Editing an antibody against the ZAP-70 SH2 domain

An arginine on a central strand, with two more nearby, makes a positively charged pocket in this SH2 domain of the human tyrosine-protein kinase ZAP-70. Beside it lie a tyrosine-rich surface and loops of mixed charge. The binder is an antibody Fv, edited step by step. All structures and binding effects here are computed, and none is measured.

The target sequence is: WYHSSLTREEAERKLYSGAQTDGKFLLRPRKEQGTYALSLIYGKTVYHYLISQDKAGKYCIPEGTKFDTLWQLVEYLKLKADGLIYCLKEAC

The starting design is: VH: QVQLVQSGAEVKKPGASVKVSCKASGYTFTLHQMNWVRQATGQGLEWMGWMFPQNGKTGYAQKFQGRVTMTRNTSISTAYMELSSLRSEDTAVYYCARRGLLEDDPEETRGGVWGQGTTVTVSS VL: QSVLTQPPSVSAAPGQKVTISCSGSSSNIGRKYVYWYQQLPGTAPKLLIYSDDKRPSGIPDRFSGSKSGTSATLGITGLQTGDEADYYCGTTDDSPIEALVFGGGTKLTVL

Computed backbone of the complex, before any changes:
Amino acid sequence: WYHSSLTREEAERKLYSGAQTDGKFLLRPRKEQGTYALSLIYGKTVYHYLISQDKAGKYCIPEGTKFDTLWQLVEYLKLKADGLIYCLKEAC
Amino acid sequence: QVQLVQSGAEVKKPGASVKVSCKASGYTFTLHQMNWVRQATGQGLEWMGWMFPQNGKTGYAQKFQGRVTMTRNTSISTAYMELSSLRSEDTAVYYCARRGLLEDDPEETRGGVWGQGTTVTVSS
Amino acid sequence: QSVLTQPPSVSAAPGQKVTISCSGSSSNIGRKYVYWYQQLPGTAPKLLIYSDDKRPSGIPDRFSGSKSGTSATLGITGLQTGDEADYYCGTTDDSPIEALVFGGGTKLTVL
């Protein structure tokens, strides 16, 4: 689910390709260092959520739960939406 | 200029219902979760629940479960909160507040954007 | 009772510093971002601090936020009479519905 060099537009094209099932998602780095985007499809709309690191290096969406790794954050968001439109389902 | 504009003050009798509106502008209404918070006179902030405009899904605080209904009309970018079986303890200012979780949200909106508040007075 | 605990009031003279504490638990402050709001009399809450320690544009740097363990602190330096307001901390909780939770509020008096 981690894509080291996708742009926002490329992520949308990738998520719209094939089946557009609710909860299909990917993670991508942003230009701003220490930040990432979680791109998630729901109702045939792609939502792009910010992920950043705090001073302790923990990852979270804004106002969300903090984790030591991006993997732990993704596994948590498969179980709880935590302010997202939908839980994460199929990795793209 | 993300903006939330709420309906005007209301006076209700015990046992009635009230429906407060919150009209959104300056952003794509369906992309952002909406929260409702109230504040009784001289009291703190009390969260009532959230509603997601895209699908109408809700999560209500246990205290309000069974009395609150949060809805929306996406064609006019408006959220609603209806509270039934009103009591004098429901006298408060009611706020809508939008969460800012998206990649392109301005940083200052991350803690939320609030409406101006709607005073609801419940008196006999 | 509030989920988050704040002192009911604090006071200090103009030009001085004050801190306002917010105590929570591992299910909220210990693993979630904290935000702080200023509420002037008769107005909606205004965001002062988000993401534990960040200021929105237009908030002066004499307002600061910090967090340690399950406690958060709002610091205000160079106190002005216009800072007299109620201050609230807020966060989310691990409850099944991912509720927003608030402190009971702290009344700041500038004497």

Binder residues are marked HC or LC, for heavy or light chain, and unmarked residues belong to the target. Numbering is sequential along each chain. At the start, CDR-H3 runs along His48 to Leu50 and places HC Glu103 among Arg8, Arg28 and Arg30, while the light chain covers the loop from Pro62 to Lys66.

Does HC Gln54His/Leu101Val help or hurt? It helps slightly, by prediction, and becomes the running best. In CDR-H2, histidine keeps glutamine's contact with Tyr42, reaches Gly43 and hydrogen bonds to Tyr47. In CDR-H3, the shorter valine loses Gly83 but still rests on Tyr49 and Pro62. The histidine's wider reach may outweigh that loss, though neither edit is tested alone.

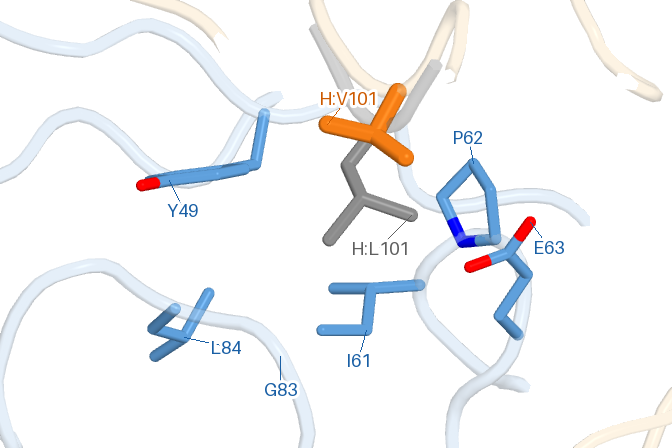
HC Leu101Val near Tyr49, Pro62 and Gly83, with the old side chain gray, the new one orange and target residues blue. In every panel, a dashed line is a polar contact in that particular model; the text goes by what most predictions agree on, which may be fewer bonds.

After HC Leu31Phe/Val101Leu/Leu102Tyr, does the binder hold the target more or less avidly? Less avidly, the prediction says. Phenylalanine in CDR-H1 adds Thr45 to its Tyr47 contact, and the restored leucine regains Gly83. HC Tyr102 spreads from Tyr49 onto Tyr47 and His48. Despite the extra packing, a salt bridge from LC Lys32 to Asp82 disappears, which may contribute to the decline.

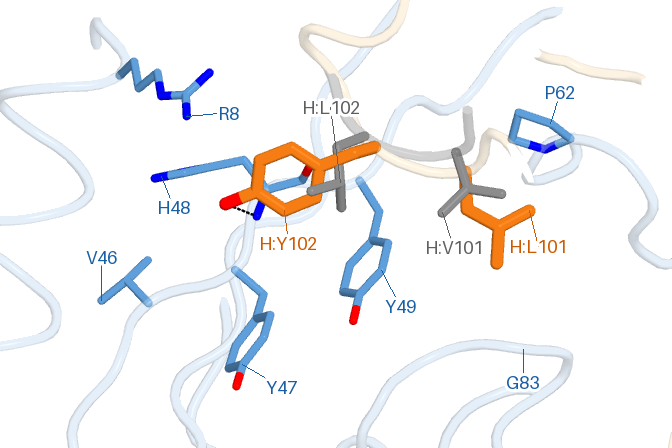
HC Val101Leu/Leu102Tyr beside Tyr47, His48, Tyr49 and Gly83.

Does HC Leu31Val with LC Thr92Phe/Ala99Ser do anything to binding? Yes, it weakens predicted binding. The valine keeps Tyr47 and adds Ile85, while LC position 99 makes no lasting contact either way. In CDR-L3, phenylalanine still leans on Glu63 but cannot supply threonine's hydrogen bond to its backbone, a plausible cost.

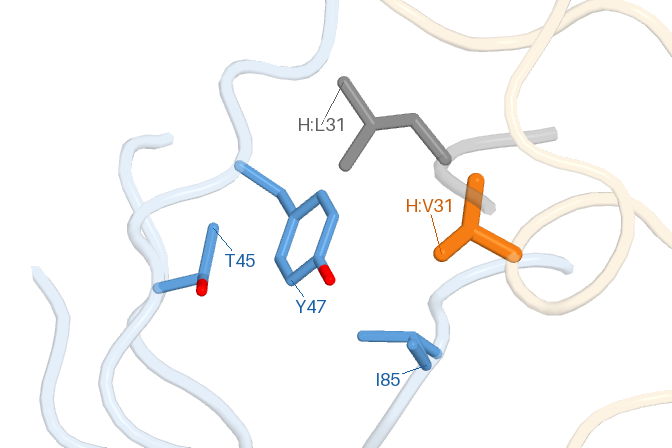
HC Leu31Val near Thr45, Tyr47 and Ile85.

Does the LC Lys32Asn/Thr92Phe variant bind more tightly than the running best? No, modelled binding is weaker. The CDR-L1 lysine hydrogen bonds to Thr65 and pairs with Asp82, whereas the short, neutral asparagine only touches Lys66. Phenylalanine again removes the bond to Glu63, and the binder shifts on the target, perhaps for want of these polar anchors.

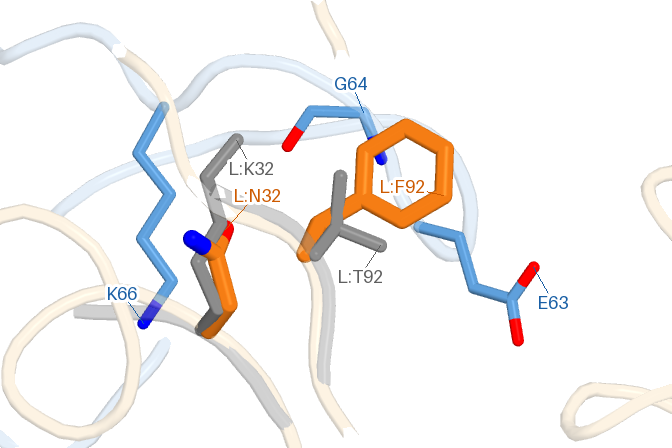
LC Lys32Asn/Thr92Phe near Glu63, Gly64 and Lys66, with the old binder overlaid on the new pose.

True or false: HC His54Val with LC Arg31Asn binds about as well as the running best? False, it is predicted to bind slightly better, and both edits carry forward. Valine gives up Gly43 and the Tyr47 hydrogen bond to sit against Tyr42 and Ile85, a patch that should suit a hydrophobic side chain. The asparagine preserves arginine's contact with Thr65 and backbone bond to Lys66.

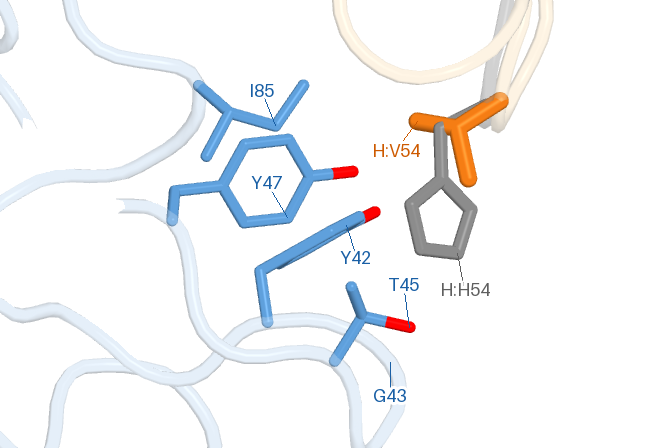
HC His54Val among Tyr42, Tyr47 and Ile85.

Does HC Val54Ala/Val101Phe help or hurt? Neither, in the prediction, so the running best stays. Alanine loses Tyr42 and only grazes Tyr47 and Ile85. Phenylalanine reaches Gly83 but gives up Pro62 and the backbone bond to Leu50. The contacts do not explain why these losses are tolerated.

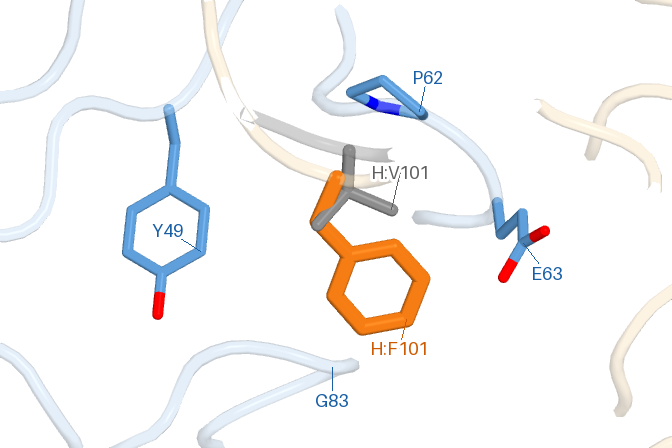
HC Val101Phe beside Tyr49, Pro62, Glu63 and Gly83.

After HC Glu103Asn with LC Ser95Tyr, is binding more or less avid? Far less avid, as computed. The variant cannot be placed reliably on the target, so its contacts are unknown. The serine only brushes Lys80, but the glutamate forms salt bridges with Arg8, Arg28 and Arg30, making its lost charge the likelier cause.

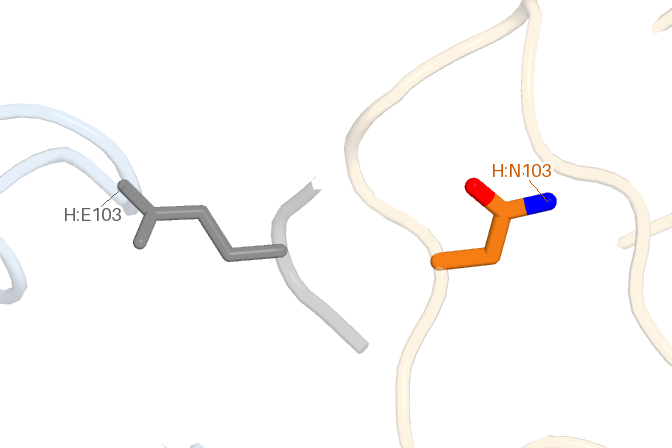
HC Glu103Asn, with the old binder overlaid on the new pose.

Does HC Thr109Gly with LC Glu98Tyr affect binding at all? Yes, predicted binding falls sharply. Tyrosine removes a negative charge beside Asp82 and bonds to the backbone of Ala81 and Asp82, which looks attractive, but LC Lys32 loses its salt bridge there. HC position 109 has no stable contact before or after, though glycine might loosen CDR-H3.

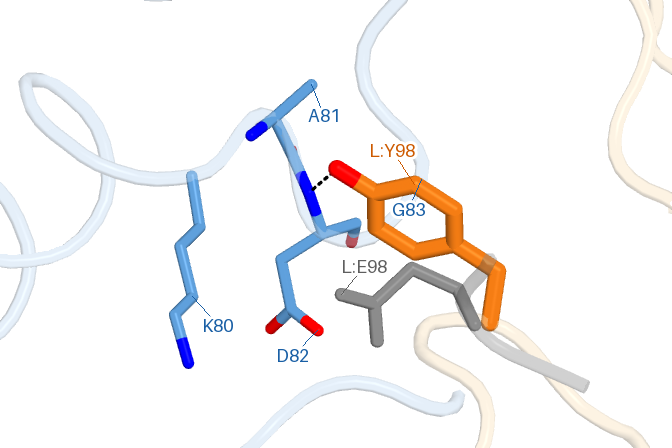
LC Glu98Tyr beside Lys80, Ala81, Asp82 and Gly83.

Does HC Val54Leu with LC Asp94Asn bind more tightly than the running best? No, binding is expected to be much weaker. Beforehand, the valine touches Tyr42 and Ile85, and the aspartate hydrogen bonds to Thr65 and Lys80. No dependable structure emerges afterward, so the cost of these modest changes remains unexplained.

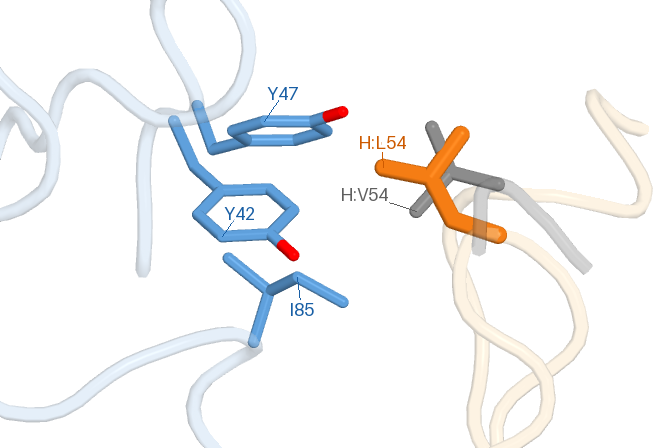
HC Val54Leu near Tyr42, Tyr47 and Ile85.

True or false: HC Leu31Phe/Val101Leu with LC Thr92Trp binds about as well as the running best? False, it is predicted to bind better and becomes the new running best. HC Phe31 adds Thr45, and HC Leu101 adds Gly83. Tryptophan both packs against Glu63 and hydrogen bonds to it, something phenylalanine's side chain cannot do. The same heavy-chain pair lost ground alongside HC Leu102Tyr, suggesting that the accompanying edit matters, although the background has also changed.

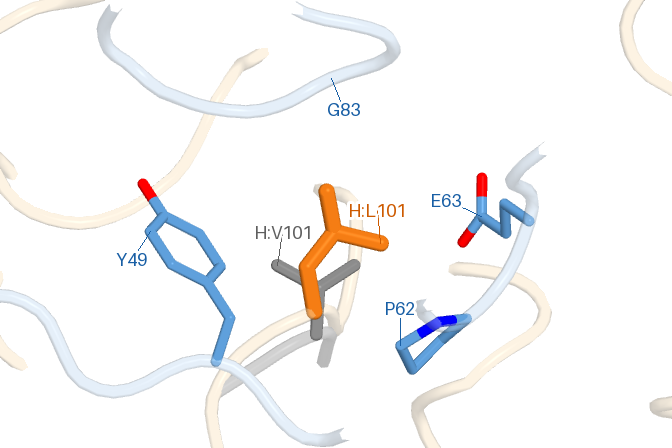
HC Val101Leu among Tyr49, Pro62, Glu63 and Gly83.

Does HC Phe52Glu/Leu102Tyr/Glu108Asp help or hurt? It hurts predicted binding. The CDR-H2 phenylalanine covers Gly83, Leu84 and Ile85, while glutamate keeps only Ile85 and brings charge to a nonpolar surface, probably a poor trade. The tyrosine again spreads onto Tyr47 and His48, and HC position 108 makes no regular contact in either form.

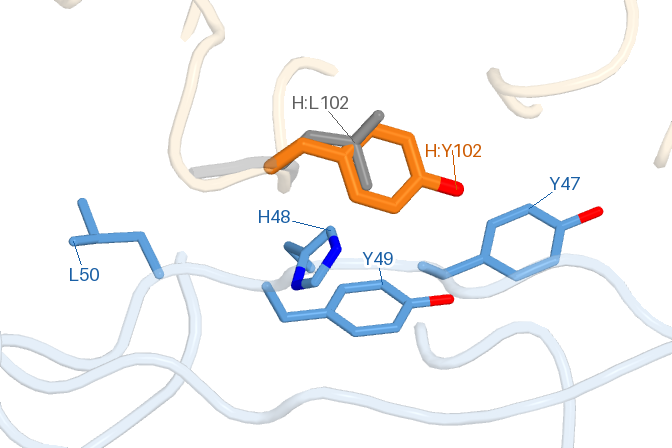
HC Leu102Tyr along Tyr47, His48, Tyr49 and Leu50.

After HC Leu102Tyr with LC Asn31Arg, does the binder hold on more or less avidly? Much less avidly, according to the model. Tyrosine adds Tyr47 and a hydrogen bond to Tyr49, and arginine keeps asparagine's contacts. Elsewhere, HC Arg110 leaves Leu50 and LC Tyr35 loses its bond to Glu63. Every variant with this tyrosine has fared worse, so its bulk may unsettle the fit, but the size of this drop is hard to explain.

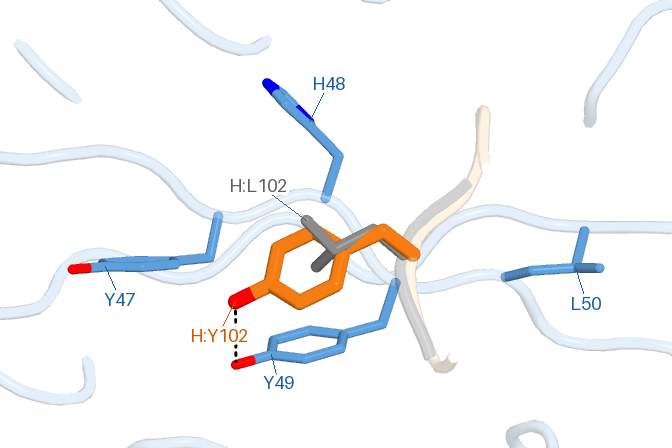
HC Leu102Tyr next to Tyr47, His48 and Tyr49.

Does HC Phe52Ile/Glu103Trp with LC Lys32Arg change binding? Yes, it weakens it in the model. Tryptophan lies against Arg8 and Arg30 and retains the backbone bond to His48, but packing probably cannot replace glutamate's salt bridges. Isoleucine also surrenders Gly83 and Leu84, while the light-chain arginine preserves the pairing with Asp82.

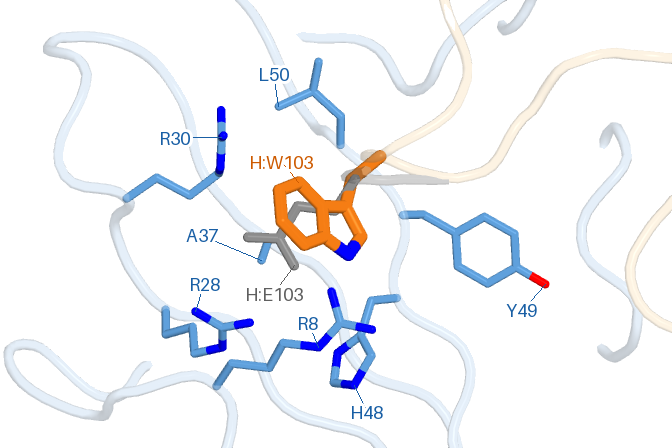
HC Glu103Trp with Arg8, Arg28, Arg30 and His48.

Does the HC Val54Lys/Arg99Tyr variant bind more tightly than the running best? No, computed binding is weaker. Lysine touches Tyr42 and Ile85 as valine does, though its charge may be unwelcome there. In CDR-H3, tyrosine stays against Glu63 but lacks the positive charge for arginine's salt bridge.

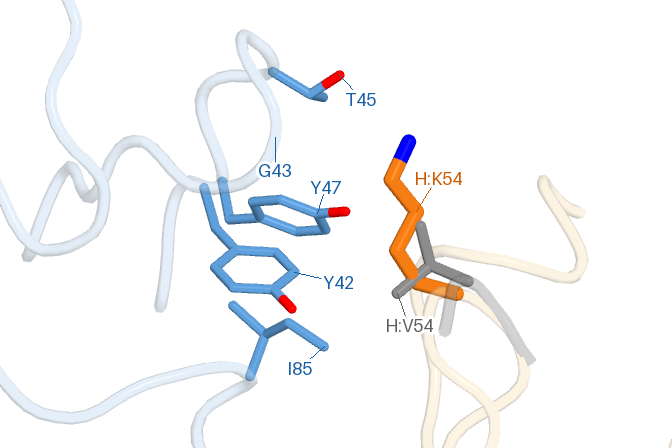
HC Val54Lys near Tyr42, Tyr47 and Ile85.

True or false: HC Leu101Lys with LC Tyr33Val matches the running best? False, it is predicted to bind worse. Lysine finds backbone hydrogen bonds at Pro62, Glu63 and Asp82, but these may not repay burying a charge, and HC Arg99 loses its salt bridge. In CDR-L1, valine gains Glu63 and Gly64 while abandoning tyrosine's contacts with Asp54 and Cys60.

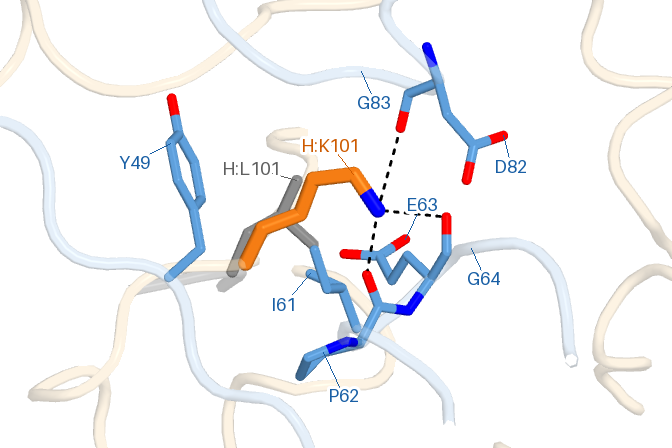
HC Leu101Lys among Tyr49, Pro62, Glu63 and Asp82.

Does HC Leu101Phe/Glu103Phe with LC Ser95Glu help or hurt? It hurts badly, by prediction. HC Phe103 occupies the arginine pocket without balancing its charge. HC Phe101 moves toward Tyr47 and His48 and loses the backbone bond to Leu50, suggesting that CDR-H3 has rearranged. LC position 95 has no persistent contact either way.

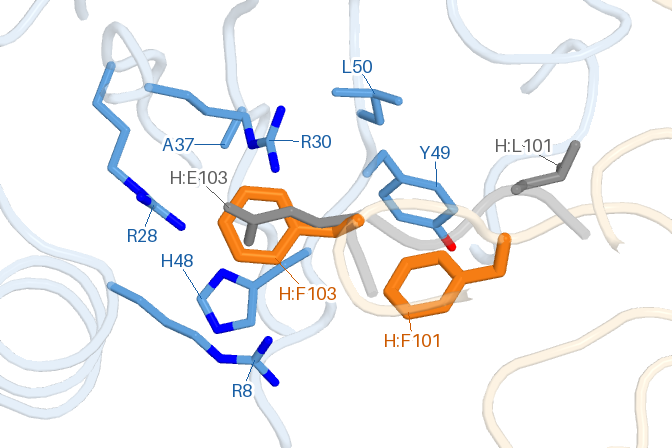
HC Leu101Phe/Glu103Phe near Arg8, Arg28, Arg30, His48 and Tyr49.

After HC Asn55Val/Gly111Arg with LC Lys32Tyr, is binding more or less avid? Far less avid, the model suggests. Valine drops asparagine's hydrogen bond to Tyr42, and tyrosine drops lysine's salt bridge to Asp82. The new arginine pairs with Glu63, but HC Arg99 stops doing so, which looks like an exchange with little gain.

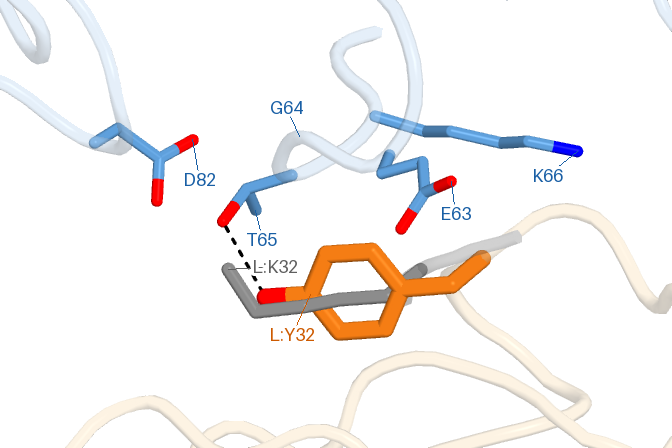
LC Lys32Tyr beside Glu63, Gly64, Thr65 and Asp82.

Does HC Thr30Lys with LC Asn31Thr do anything to binding? Yes, it greatly weakens predicted binding. The CDR-H1 position loses a glancing contact with Tyr47. The light-chain threonine keeps the backbone bond to Lys66 but loses Thr65, and LC Tyr35 loses its bond to Glu63. Such small changes do not fully account for the result.

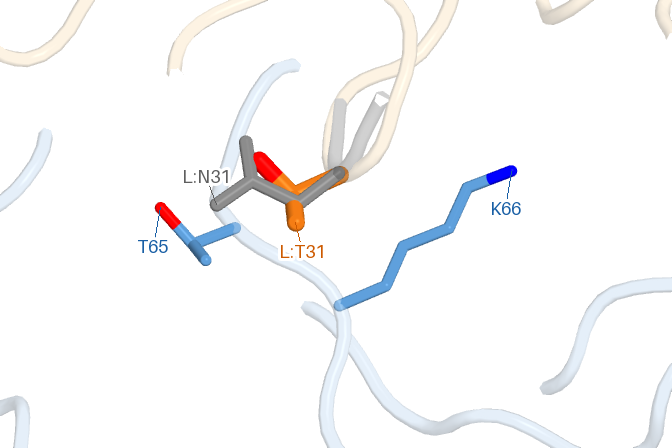
LC Asn31Thr next to Thr65 and Lys66.

Does HC Leu102Gly with LC Asn31Ser bind more tightly than the running best? No, predicted binding is far weaker. Glycine removes the side chain resting on Tyr49 and may make CDR-H3 too flexible. Serine, like threonine, retains the Lys66 backbone bond but lets go of Thr65, so either edit could be responsible.

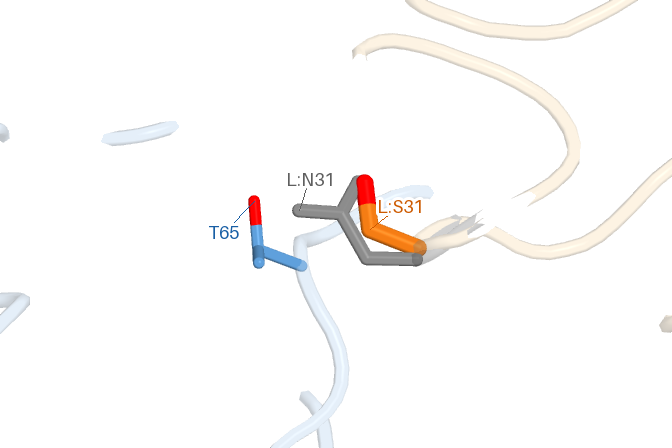
LC Asn31Ser next to Thr65.

The best design overall carries HC Leu31Phe/Gln54Val and LC Arg31Asn/Thr92Trp, with HC Leu101 restored. It is predicted to bind far better than the start.

Its sequence is: VH: QVQLVQSGAEVKKPGASVKVSCKASGYTFTFHQMNWVRQATGQGLEWMGWMFPVNGKTGYAQKFQGRVTMTRNTSISTAYMELSSLRSEDTAVYYCARRGLLEDDPEETRGGVWGQGTTVTVSS VL: QSVLTQPPSVSAAPGQKVTISCSGSSSNIGNKYVYWYQQLPGTAPKLLIYSDDKRPSGIPDRFSGSKSGTSATLGITGLQTGDEADYYCGTWDDSPIEALVFGGGTKLTVL

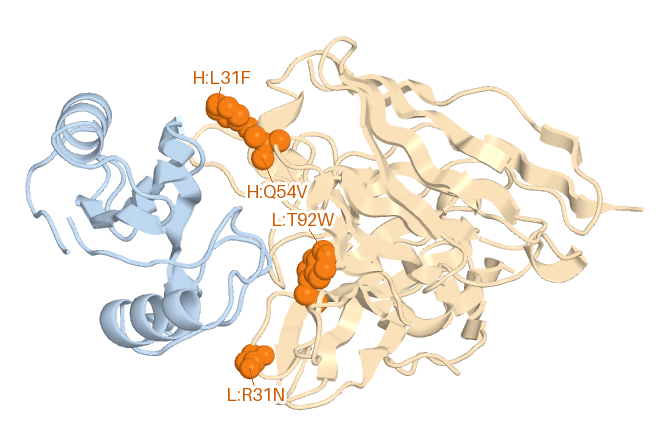
The final complex, with the target pale blue, the binder pale orange and side chains that differ from the start as orange spheres.

The predictions favor a binder that puts a negative charge, HC Glu103, among Arg8, Arg28 and Arg30, with CDR-H3 bonded to the backbone of His48 and Leu50 and leucines at HC 101 and 102 against Tyr49. They favor hydrophobic side chains at HC 31, 52 and 54 over the surface around Tyr42, Tyr47 and Ile85. The target's loops appear to want polar partners: HC Arg99 and a hydrogen bond donor such as LC Trp92 for Glu63, LC Lys32 for Asp82, and LC Asn31 along Thr65 and Lys66.

They disfavor neutral residues in the arginine pocket, tyrosine or glycine at HC 102, phenylalanine at LC 92, serine or threonine at LC 31, loss of the positive charge at LC 32 or HC 99, and new charges at HC 52, 54 or 101. Since every step combines edits, these preferences are inferences from the variants as a whole.